How Mutations in a Nanobody Change Its Predicted Binding to a SnoaL-like Domain Protein

The target is a SnoaL-like domain-containing protein from Actinomycetes, and the binder is a nanobody, a single antibody domain that binds mainly through three loops, CDR1 to CDR3.

Target sequence: MADRLAISELVHRYAGYVDARRFDEVAELFTADAELIVPQPPEHLEPHVRHTGHAGVRKALSALGGVIRTQHGILGEIYTASDTAAGDTATGQIAGVAHHWIDSDGKLTDHVWYLRYNDVYRRGEQGWRIAVRTLSIDAIESRPARKVRT

Starting nanobody sequence: QVQLQESGGGLVQAGGSLRLSCTVSGRYAGALIMGWFRQAAGKGREFVAAMNYMFRATYHTDSVKGRFTISKDSAKNTMYLQMNSLKPEDTAVYYCAHQFVADNVREVSEWNNWGQGTQVTVSS

Backbone model:
Amino acid sequence: MADRLAISELVHRYAGYVDARRFDEVAELFTADAELIVPQPPEHLEPHVRHTGHAGVRKALSALGGVIRTQHGILGEIYTASDTAAGDTATGQIAGVAHHWIDSDGKLTDHVWYLRYNDVYRRGEQGWRIAVRTLSIDAIESRPARKVRT
Amino acid sequence: QVQLQESGGGLVQAGGSLRLSCTVSGRYAGALIMGWFRQAAGKGREFVAAMNYMFRATYHTDSVKGRFTISKDSAKNTMYLQMNSLKPEDTAVYYCAHQFVADNVREVSEWNNWGQGTQVTVSS
């Protein structure tokens, strides 16, 4: 896959920009007509809610309100190139972990999501972008945290 | 598109209890972060409580901790504020709010969808 590094950069920039709360830059990693399909825990760990376009991406990320700090780790990346001669699509299966540190009425807790992204990427005039990202949660763990840098 | 309707306000004697309800209607895609704010006569709106249901996280202002409890009915689109041990200084119009900005649920300027309010009056 000739453009694997460019596609992988999208995946790692998503994680870094979310943690930096650079949500406009997260949205720019997506195509203009992109779909971001996310779970709705605790009831729905499977993909459940569809957001469209850059405004939809920003809206989905606003769900992090009240979270002091996040850290998204990328644990594994499997990319598959398009079968078409144009070579302008690819898919990704990404394993990740997201930490969410929350001070809920004096109780400092780390809420950990073990998650998967199933991605479709598309090459346009400005390079590769995420066209569809489908998120699922494999497991949620919560544990006391001693200190979080604010 | 999302509409909020408060109910459950009224007149109560000091030491009494009320439960406020906030019903969410309309179409909404995405996570709901919900809160309660209040406005006493001649003052600005101030934070009372909020909930990020996705993380089961609750946030209460110090003056209501131990007395007020925010909760949500997962089977209904209804948020509650249980108010116990009410004091005259709790007298205010109570507003429920929805939506949010990433970092500070306590900051009133980070909320952009509001109900019409319900009056709570606590007599001494």
């Amino acid at each position: 896959m000739a453009d694997r590094l460019a596609i992988s950069e999208l995946v790692h920039r998503y994680a870094g920009y979310v943690d930096a709360r650079r949500f406009d830059e997260v949205a720019e990693l997506f195509t203009a007509d992109a779909e971001l399909i996310v779970p709705q825990p605790p009831e729905h760990l499977e993909p459940h809610v569809r957001h469209t376009g850059h405004a939809g991406v920003r809206k989905a990320l606003s769900a992090l309100g009240g979270v002091i700090r996040t850290q998204h780790g990328i644990l594994g990346e499997i990319y598959t190139a398009s079968d078409t001669a144009a070579g302008d699509t690819a898919t990704g299966q990404i394993a990740g972990v997201a930490h969410h540190w929350i001070d809920s009425d004096g109780k400092l807790t780390d809420h950990v999501w073990y998650l998967r992204y199933n991605d479709v990427y598309r090459r346009g005039e400005q390079g590769w972008r995420i066209a569809v990202r489908t998120l699922s949660i494999d497991a949620i763990e919560s544990r006391p945290a001693r200190k979080v840098r604010t | 598109q999302v509409q909020l309707q408060e109910s459950g306000g009224g007149l109560v004697q000091a030491g009494g209890s009320l439960r406020l309800s906030c019903t969410v209607s309309g179409r909404y895609a995405g996570a709901l972060i919900m809160g309660w704010f209040r406005q006493a006569a001649g003052k600005g709106r101030e934070f009372v409580a909020a909930m990020n249901y996705m993380f089961r996280a609750t946030y209460h202002t110090d003056s209501v901790k131990g007395r007020f409890t925010i909760s949500k009915d997962s089977a209904k689109n209804t948020m509650y504020l249980q108010m116990n041990s009410l004091k005259p200084e709790d007298t205010a119009v109570y507003y429920c709010a929805h939506q949010f900005v990433a970092d500070n649920v306590r900051e009133v300027s980070e909320w952009n969808n509001w109900g019409q309010g319900t009056q709570v009056t606590v007599s001494s």

Residues are numbered sequentially along each chain. The structures and the outcomes below are all computed, taken from a model's own judgement of each interface, and nothing was measured in a laboratory.

The first mutant carried A29E/G30A/Y53R/A57P, and its predicted affinity fell sharply, so the starting design remained the current lead. In that lead, the binder's Tyr53 in CDR2 packed on the target's Pro42 and Glu43 and hydrogen-bonded to Glu43, while its Ala57 packed on the target's Ile102. Ala29 and Gly30, in CDR1, contributed little. The model placed none of the four new side chains reliably, so the loss cannot be assigned to any one of them. Proline does restrict a backbone, which may have disturbed CDR2.

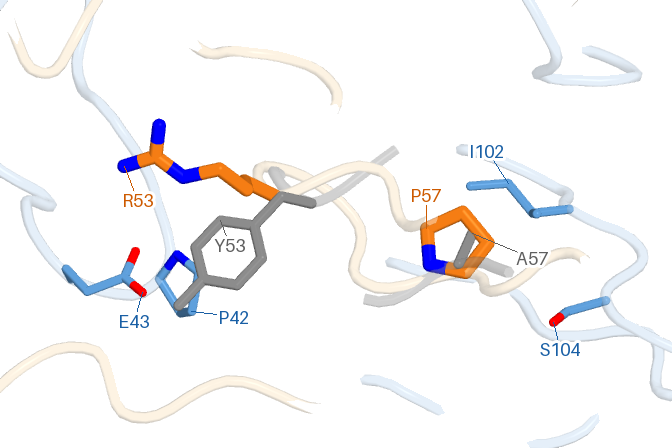
Close-up of Y53R and A57P, with the old side chains in gray, the new ones in orange, and the target's Pro42, Glu43, Ile102 and Ser104 in blue. Dashes in these pictures mark polar contacts in a single prediction; the text follows the consensus of the predictions, so the two can differ.

The second mutant combined N52S/F55S/T58N in CDR2 with D103Q in CDR3. It was predicted to bind far more weakly, and the lead was kept. The binder's Phe55 had packed on the target's Val67, His100, Ile102, His111 and Trp113. Asn52 had hydrogen-bonded to the backbone of Ala63 and Gly65, Thr58 had bonded to Ser104 and Asp105, and Asp103 had formed a salt bridge with Arg21. No trustworthy placement came back for the replacements. Serine is small and polar, so it probably could not fill the space of Phe55, though four changes came together.

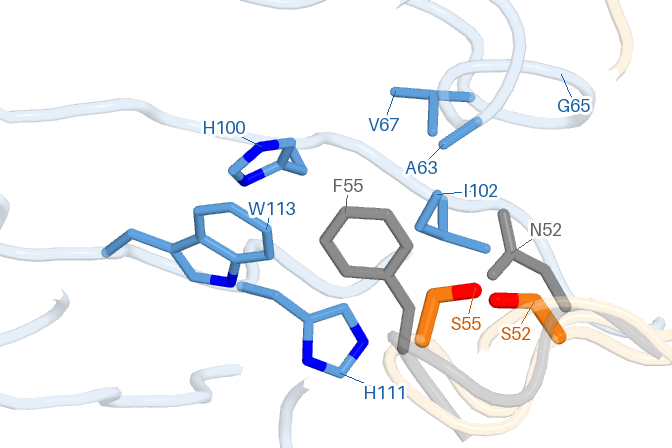
Close-up of F55S and N52S, with the target's Ala63, Gly65, Val67, His100, Ile102, His111 and Trp113.

Next came I33V/N52L/V101D/D103E, whose predicted affinity was about level with the lead's, so nothing was carried forward. Val33 lost the packing that Ile33 had made on the target's Ala63 and Gly65. Leu52 packed on Gly66 in place of Asn52's hydrogen bonds, and Glu103 no longer paired with Arg21. The binder also shifted on the target: its Arg56 gained a salt bridge with Glu43, and its Tyr59 reached the target's Asp103. These gains may have offset the losses.

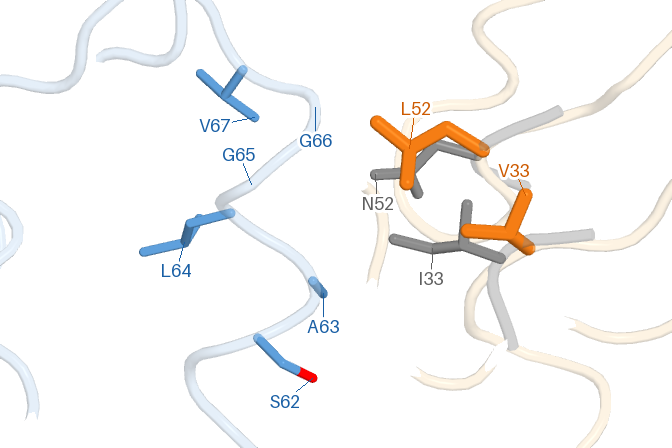
Close-up of N52L and I33V, with the target's Ser62, Ala63, Leu64, Gly65, Gly66 and Val67.

The mutant Y59K/F100L/A102I/V105M underperformed the current lead in silico, and the lead stayed as it was. Tyr59, in CDR2, had packed on the target's Gly66 and Ile102 and hydrogen-bonded to the backbone of Gly66. Lys59 instead formed a salt bridge with the target's Asp103. In CDR3, Ile102 lost the backbone pairing that Ala102 had made with Gly66, and the binder's Asp103 lost its salt bridge with Arg21. One new charge pair probably did not repay all of this, but the four mutations cannot be separated.

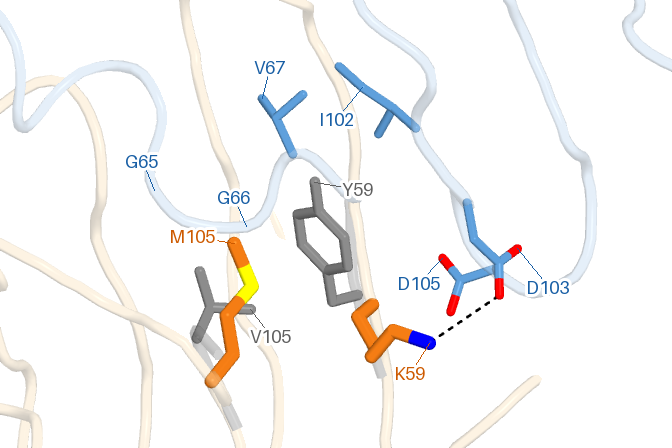
Close-up of Y59K and V105M, with the target's Gly65, Gly66, Val67, Ile102, Asp103 and Asp105.

With F55N/A102Q, predicted affinity dropped steeply, and the lead did not change. The first mutation again removed the aromatic ring that had packed on Val67, His100, Ile102, His111 and Trp113 of the target. The second altered the CDR3 residue whose backbone paired with Gly66. Neither new side chain was placed with confidence. A likely reason is that asparagine, polar and smaller, is a poor substitute for phenylalanine among these residues, although A102Q may share the blame.

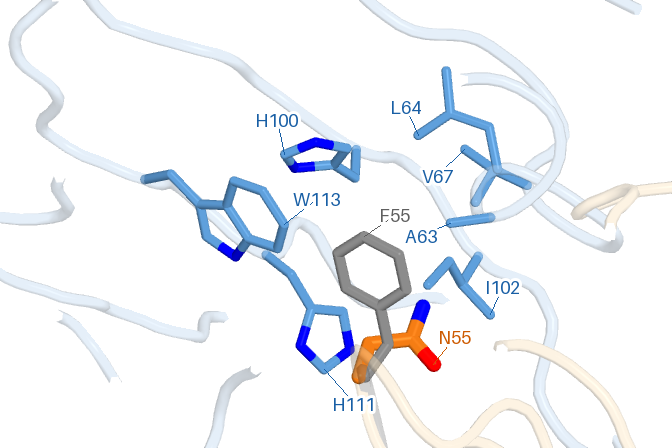
Close-up of F55N, with the variant laid onto the earlier design's pose and the target's Ala63, Leu64, Val67, His100, Ile102, His111 and Trp113 shown.

The mutant G30L/V101A matched the current lead in predicted affinity, and the lead was retained. Neither original residue had a steady contact with the target. Leu30, in CDR1, came only loosely near the target's Gln40 and Val49, and Ala101, in CDR3, came near Ser62. Packing on Pro42 passed from the binder's Tyr53 to its Arg56. Little contact was lost or gained, which fits the flat result.

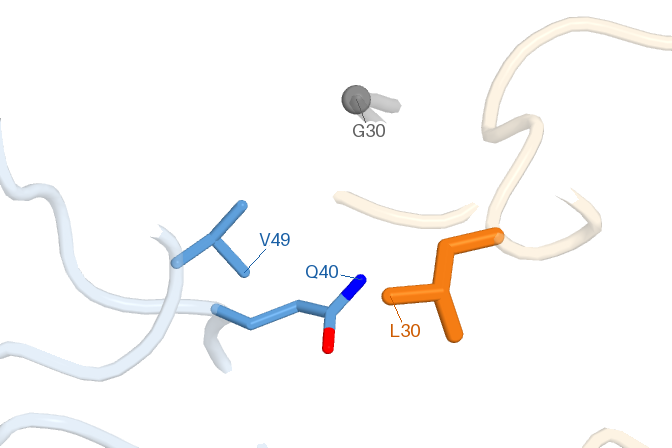
Close-up of G30L, with the old binder laid onto the new pose and the target's Gln40 and Val49 shown.

For G30D/M54W/F100D/D103A, predicted affinity rose plainly, and all four mutations were carried into a new current lead. In CDR2, Trp54 kept Met54's packing on the target's Pro41, Ala63 and Trp113 and added a hydrogen bond to Gln40. In CDR3, Asp100 touched Lys59 and Ser62 only lightly, whereas Phe100 had packed on Ser62. Ala103 gave up the salt bridge with Arg21 but gained backbone pairing with Gly66, while Ala102 newly packed on Ser62 and Leu64. The large aromatic side chain of Trp54 may have helped, but no single mutation was isolated.

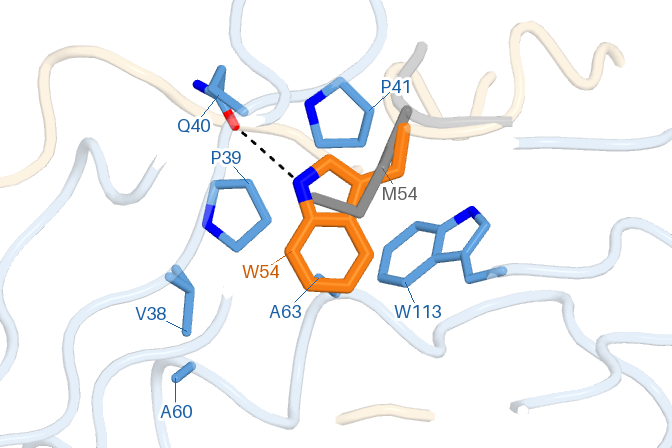
Close-up of M54W, with the target's Val38, Pro39, Gln40, Pro41, Ala60, Ala63 and Trp113.

Against this new lead, D30A/R56I left predicted affinity essentially unchanged, and neither mutation was kept. Ala30 stayed as loosely near the target's Gln40 as Asp30 had been. Ile56 still packed on Pro42, as Arg56 had, which is reasonable for a nonpolar side chain against proline. The binder's Tyr53 lost its contacts with Glu43, yet the overall prediction hardly moved.

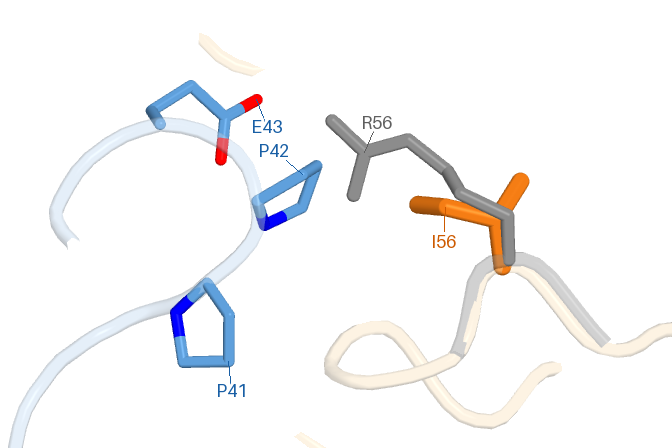
Close-up of R56I, with the target's Pro41, Pro42 and Glu43.

The mutant D30S/A102Q was predicted to bind much more weakly, so the lead was unchanged. Ser30 did gain a hydrogen bond to the target's Gln40. In CDR3, however, Ala102 had packed on Phe23, Ser62 and Leu64, while Gln102 packed on Gly65 and Gly66. Contacts from the binder's Ile33, Asn52 and Tyr59 to those two glycines also disappeared. The longer, polar glutamine probably suited the site near Phe23 and Leu64 less well than alanine.

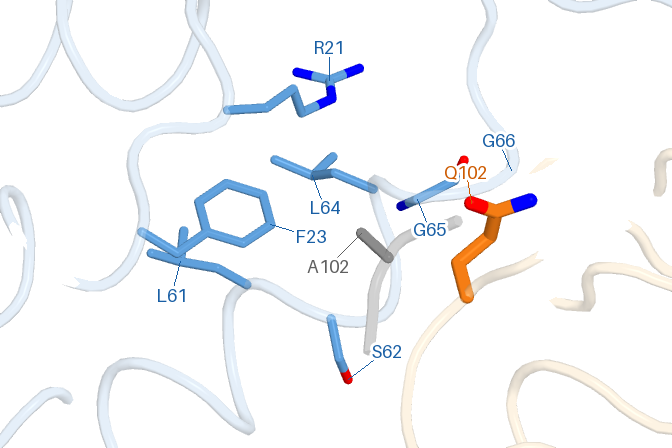
Close-up of A102Q, with the target's Arg21, Phe23, Leu61, Ser62, Leu64, Gly65 and Gly66.

Four larger side chains arrived together in D30L/N52F/A57W/A102Y, and predicted affinity decreased greatly; the lead stood. Asn52 had hydrogen-bonded to the backbone of the target's Ala63 and Gly65, Ala57 had packed on Ile102, and Ala102 had packed on Phe23, Ser62 and Leu64. No reliable position was found for any of the new residues. Added bulk where small side chains had fitted is a plausible cause, but the mutant does not show which position mattered most.

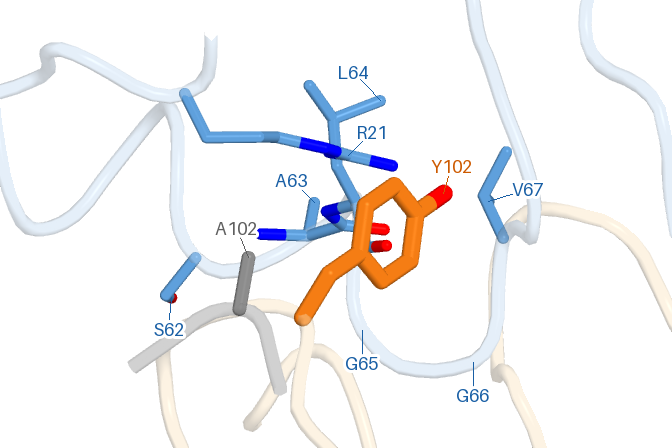
Close-up of A102Y, with the variant laid onto the earlier design's pose and the target's Arg21, Ser62, Ala63, Leu64, Gly65, Gly66 and Val67 shown.

The CDR2 pair F55Y/Y59R gave a lower predicted affinity, and the lead was kept. Tyr55 packed on the same five target residues as Phe55. Arg59 exchanged Tyr59's contacts with Gly66 and Ile102 for a salt bridge with the target's Asp103. The binder shifted, and Ile33 lost its packing on Ala63 and Gly65. The new charge pair apparently did not compensate for the lost contacts, though the effect of Tyr55 remains unresolved.

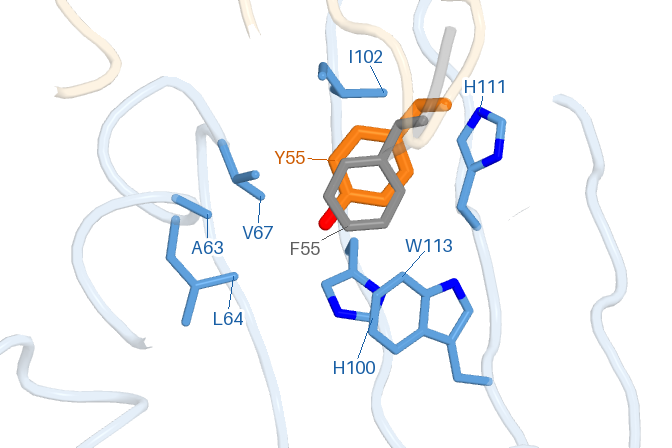
Close-up of F55Y, with the target's Ala63, Leu64, Val67, His100, Ile102, His111 and Trp113.

The mutant W54V/Y59K was also outperformed by the current lead in silico, and neither mutation was carried forward. Val54 still packed on the target's Trp113 but lost Trp54's contacts with Gln40, Pro41 and Ala63. Lys59 only came near Asp103 and Asp105, without Tyr59's contacts to Gly66 and Ile102. The pose moved, and Ile33 again lost its packing. Valine is much smaller than tryptophan, which probably explains the reduced contact at position 54.

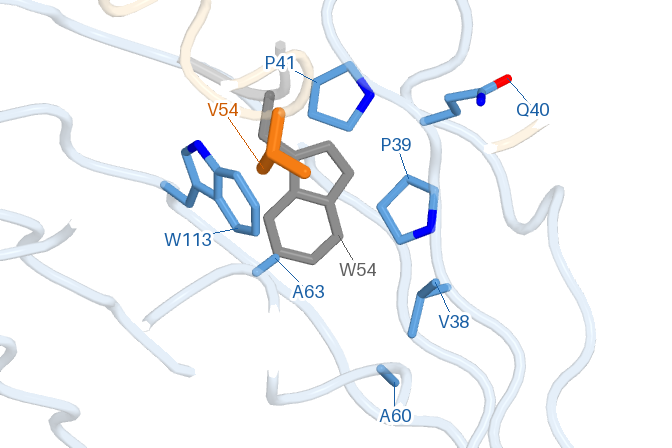
Close-up of W54V, with the target's Val38, Pro39, Gln40, Pro41, Ala60, Ala63 and Trp113.

In L32P/I33L/Y53R/D100Y, mutations fell in all three CDRs, and predicted affinity was far lower; the lead did not move. Some local contacts actually grew. Pro32 packed on the target's Ala63, Arg53 formed a salt bridge with Glu43, and Tyr100 packed on Lys59 and Ser62. Against that, Leu33 kept Gly65 but lost Ala63, and Ala103 lost its backbone pairing with Gly66. These contacts do not fully explain so large a fall.

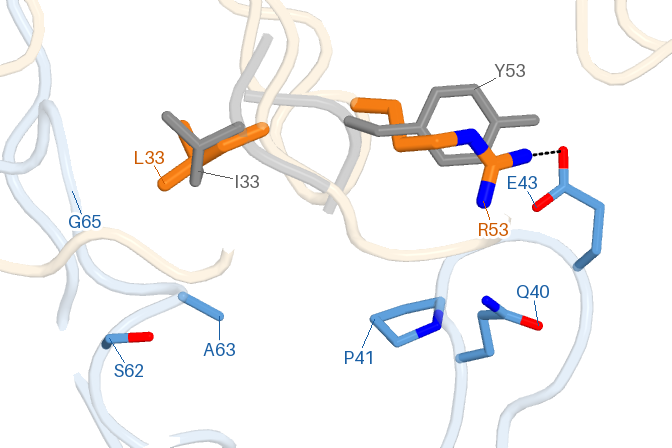
Close-up of Y53R and I33L, with the target's Gln40, Pro41, Glu43, Ser62, Ala63 and Gly65.

The mutant I33Q/D100S was predicted to bind more weakly than the lead, which was retained. Gln33 still packed on the target's Ala63 and gained a hydrogen bond to the backbone of Gly65. Ser100 remained in light contact with Lys59 and Ser62, but without aspartate's negative charge near the positive lysine, a possible cost. Elsewhere, Tyr53 lost Glu43 and Thr58 lost its backbone pairing with Asp105, while the binder's Tyr28 gained contacts with Val49, Arg50 and His51.

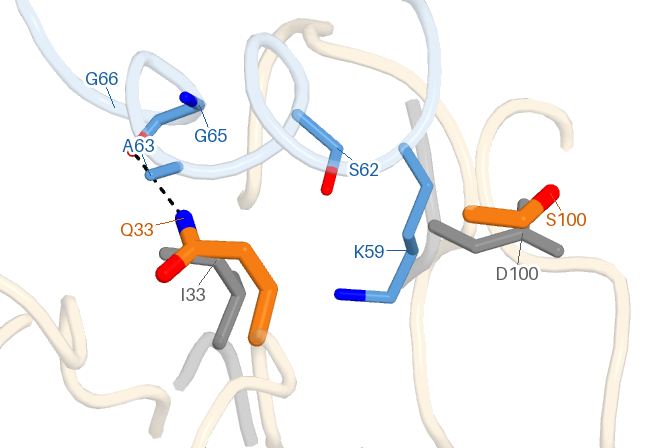
Close-up of I33Q and D100S, with the target's Lys59, Ser62, Ala63, Gly65 and Gly66.

With F55L/R56Y, predicted affinity was much reduced, and the lead remained in place. Phe55 had held its usual five target neighbors, and Arg56 had packed on Pro42. The model could not settle either replacement. Leucine is nonpolar but lacks an aromatic ring, so greasiness alone may not be enough at position 55; R56Y could also have contributed.

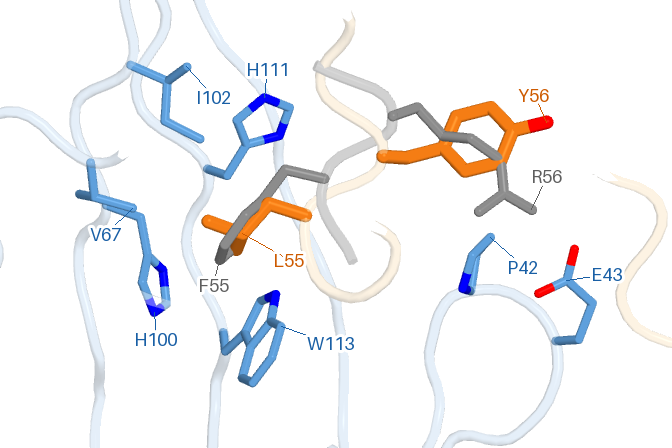
Close-up of F55L and R56Y, with the target's Pro42, Glu43, Val67, His100, Ile102, His111 and Trp113.

The mutant L32N/N104D outperformed the current lead in silico by a clear margin, and both mutations were carried forward. Leu32, in CDR1, had only come near the target's Gln40 and Ala63. Asn32 packed on Ala63 and hydrogen-bonded to its backbone, a bond leucine's nonpolar side chain cannot make. Asp104, in CDR3, had no steady contact with the target, as was true of Asn104, so any contribution from it is unexplained.

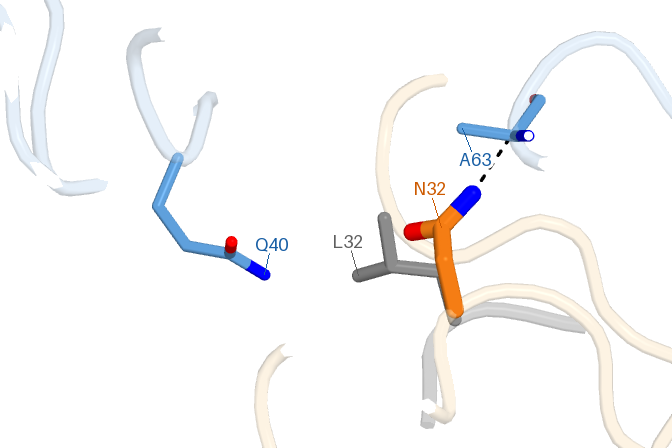
Close-up of L32N, with the target's Gln40 and Ala63.

Measured against that lead, F55Y/A102G suffered a large fall in predicted affinity, and the lead was kept. Tyr55 preserved all of Phe55's packing and even gained a hydrogen bond to the target's His100. Gly102 formed a backbone pair with Ser62 but lost Ala102's packing on Phe23, Ser62 and Leu64. Asn32 also stopped packing on Ala63. Glycine has no side chain to pack with, which may account for part of the loss.

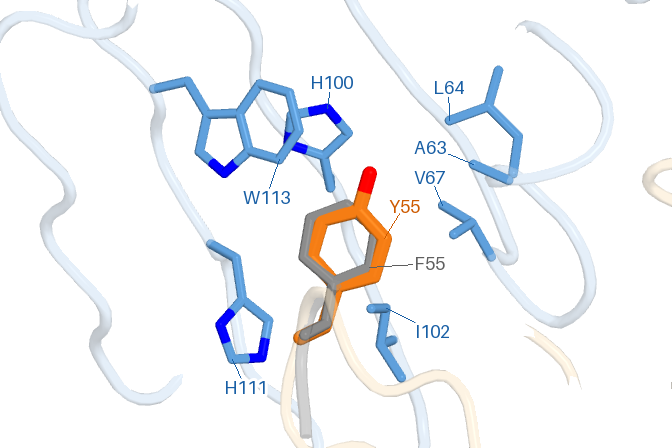
Close-up of F55Y, with the target's Ala63, Leu64, Val67, His100, Ile102, His111 and Trp113.

The mutant F55M/Y59R was predicted to bind far more weakly, and neither mutation was adopted. Met55 kept four of Phe55's target neighbors but lost Val67. Arg59 came near Asp103 and Asp105 without a firm contact, and Tyr59's contacts with Gly66 and Ile102 were gone. Ile33 and Ala102 each lost packing as well. Methionine is nonpolar but not aromatic, so it was probably an incomplete replacement for phenylalanine.

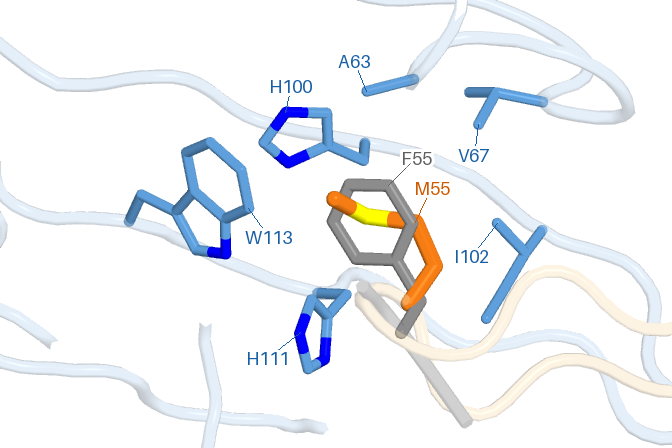
Close-up of F55M, with the target's Ala63, Val67, His100, Ile102, His111 and Trp113.

The best design overall was therefore the lead carrying G30D/L32N/M54W/F100D/D103A/N104D, with a predicted affinity far higher than that of the starting nanobody.

Final nanobody sequence: QVQLQESGGGLVQAGGSLRLSCTVSGRYADANIMGWFRQAAGKGREFVAAMNYWFRATYHTDSVKGRFTISKDSAKNTMYLQMNSLKPEDTAVYYCAHQDVAADVREVSEWNNWGQGTQVTVSS

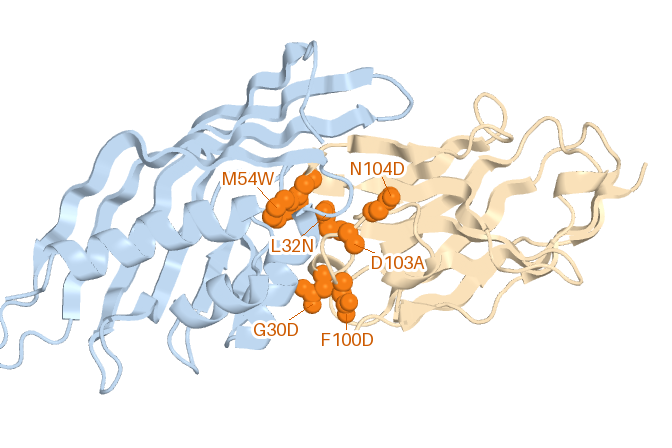
The whole final complex, with the target in pale blue, the binder in pale orange, and the side chains that differ from the start as orange spheres.

For this target, the predictions favor a binder whose CDR2 carries much of the interface. Position 55 wants phenylalanine, facing Val67, His100, Ile102, His111 and Trp113: serine, asparagine, leucine, methionine and tyrosine all appeared in weaker mutants, though always beside another mutation. Position 59 favors tyrosine, against Gly66 and Ile102; lysine and arginine, despite the nearby acidic residues, came with losses each time. Position 54 appears to favor a broad aromatic such as tryptophan, near Pro41, Ala63 and Trp113.

In CDR1, asparagine at position 32 looks useful for reaching the backbone of Ala63, and isoleucine at 33 remains a sound choice, with valine tolerated in one combination. In CDR3, position 102 favors small, nonpolar alanine near Phe23, Ser62 and Leu64; glycine, isoleucine, glutamine and tyrosine all appeared in weaker mutants. The salt bridge from position 103 to Arg21 seems dispensable, since alanine there was part of a stronger design.

Some positions remain less certain. Asparagine at 52 bonds to the target's backbone, yet leucine was tolerated once, while position 30 accepted several side chains. The predictions advise against exchanging the central aromatics for small, polar or charged residues, and against crowding position 102. They also suggest that one added salt bridge or hydrogen bond should not be trusted to repay lost packing.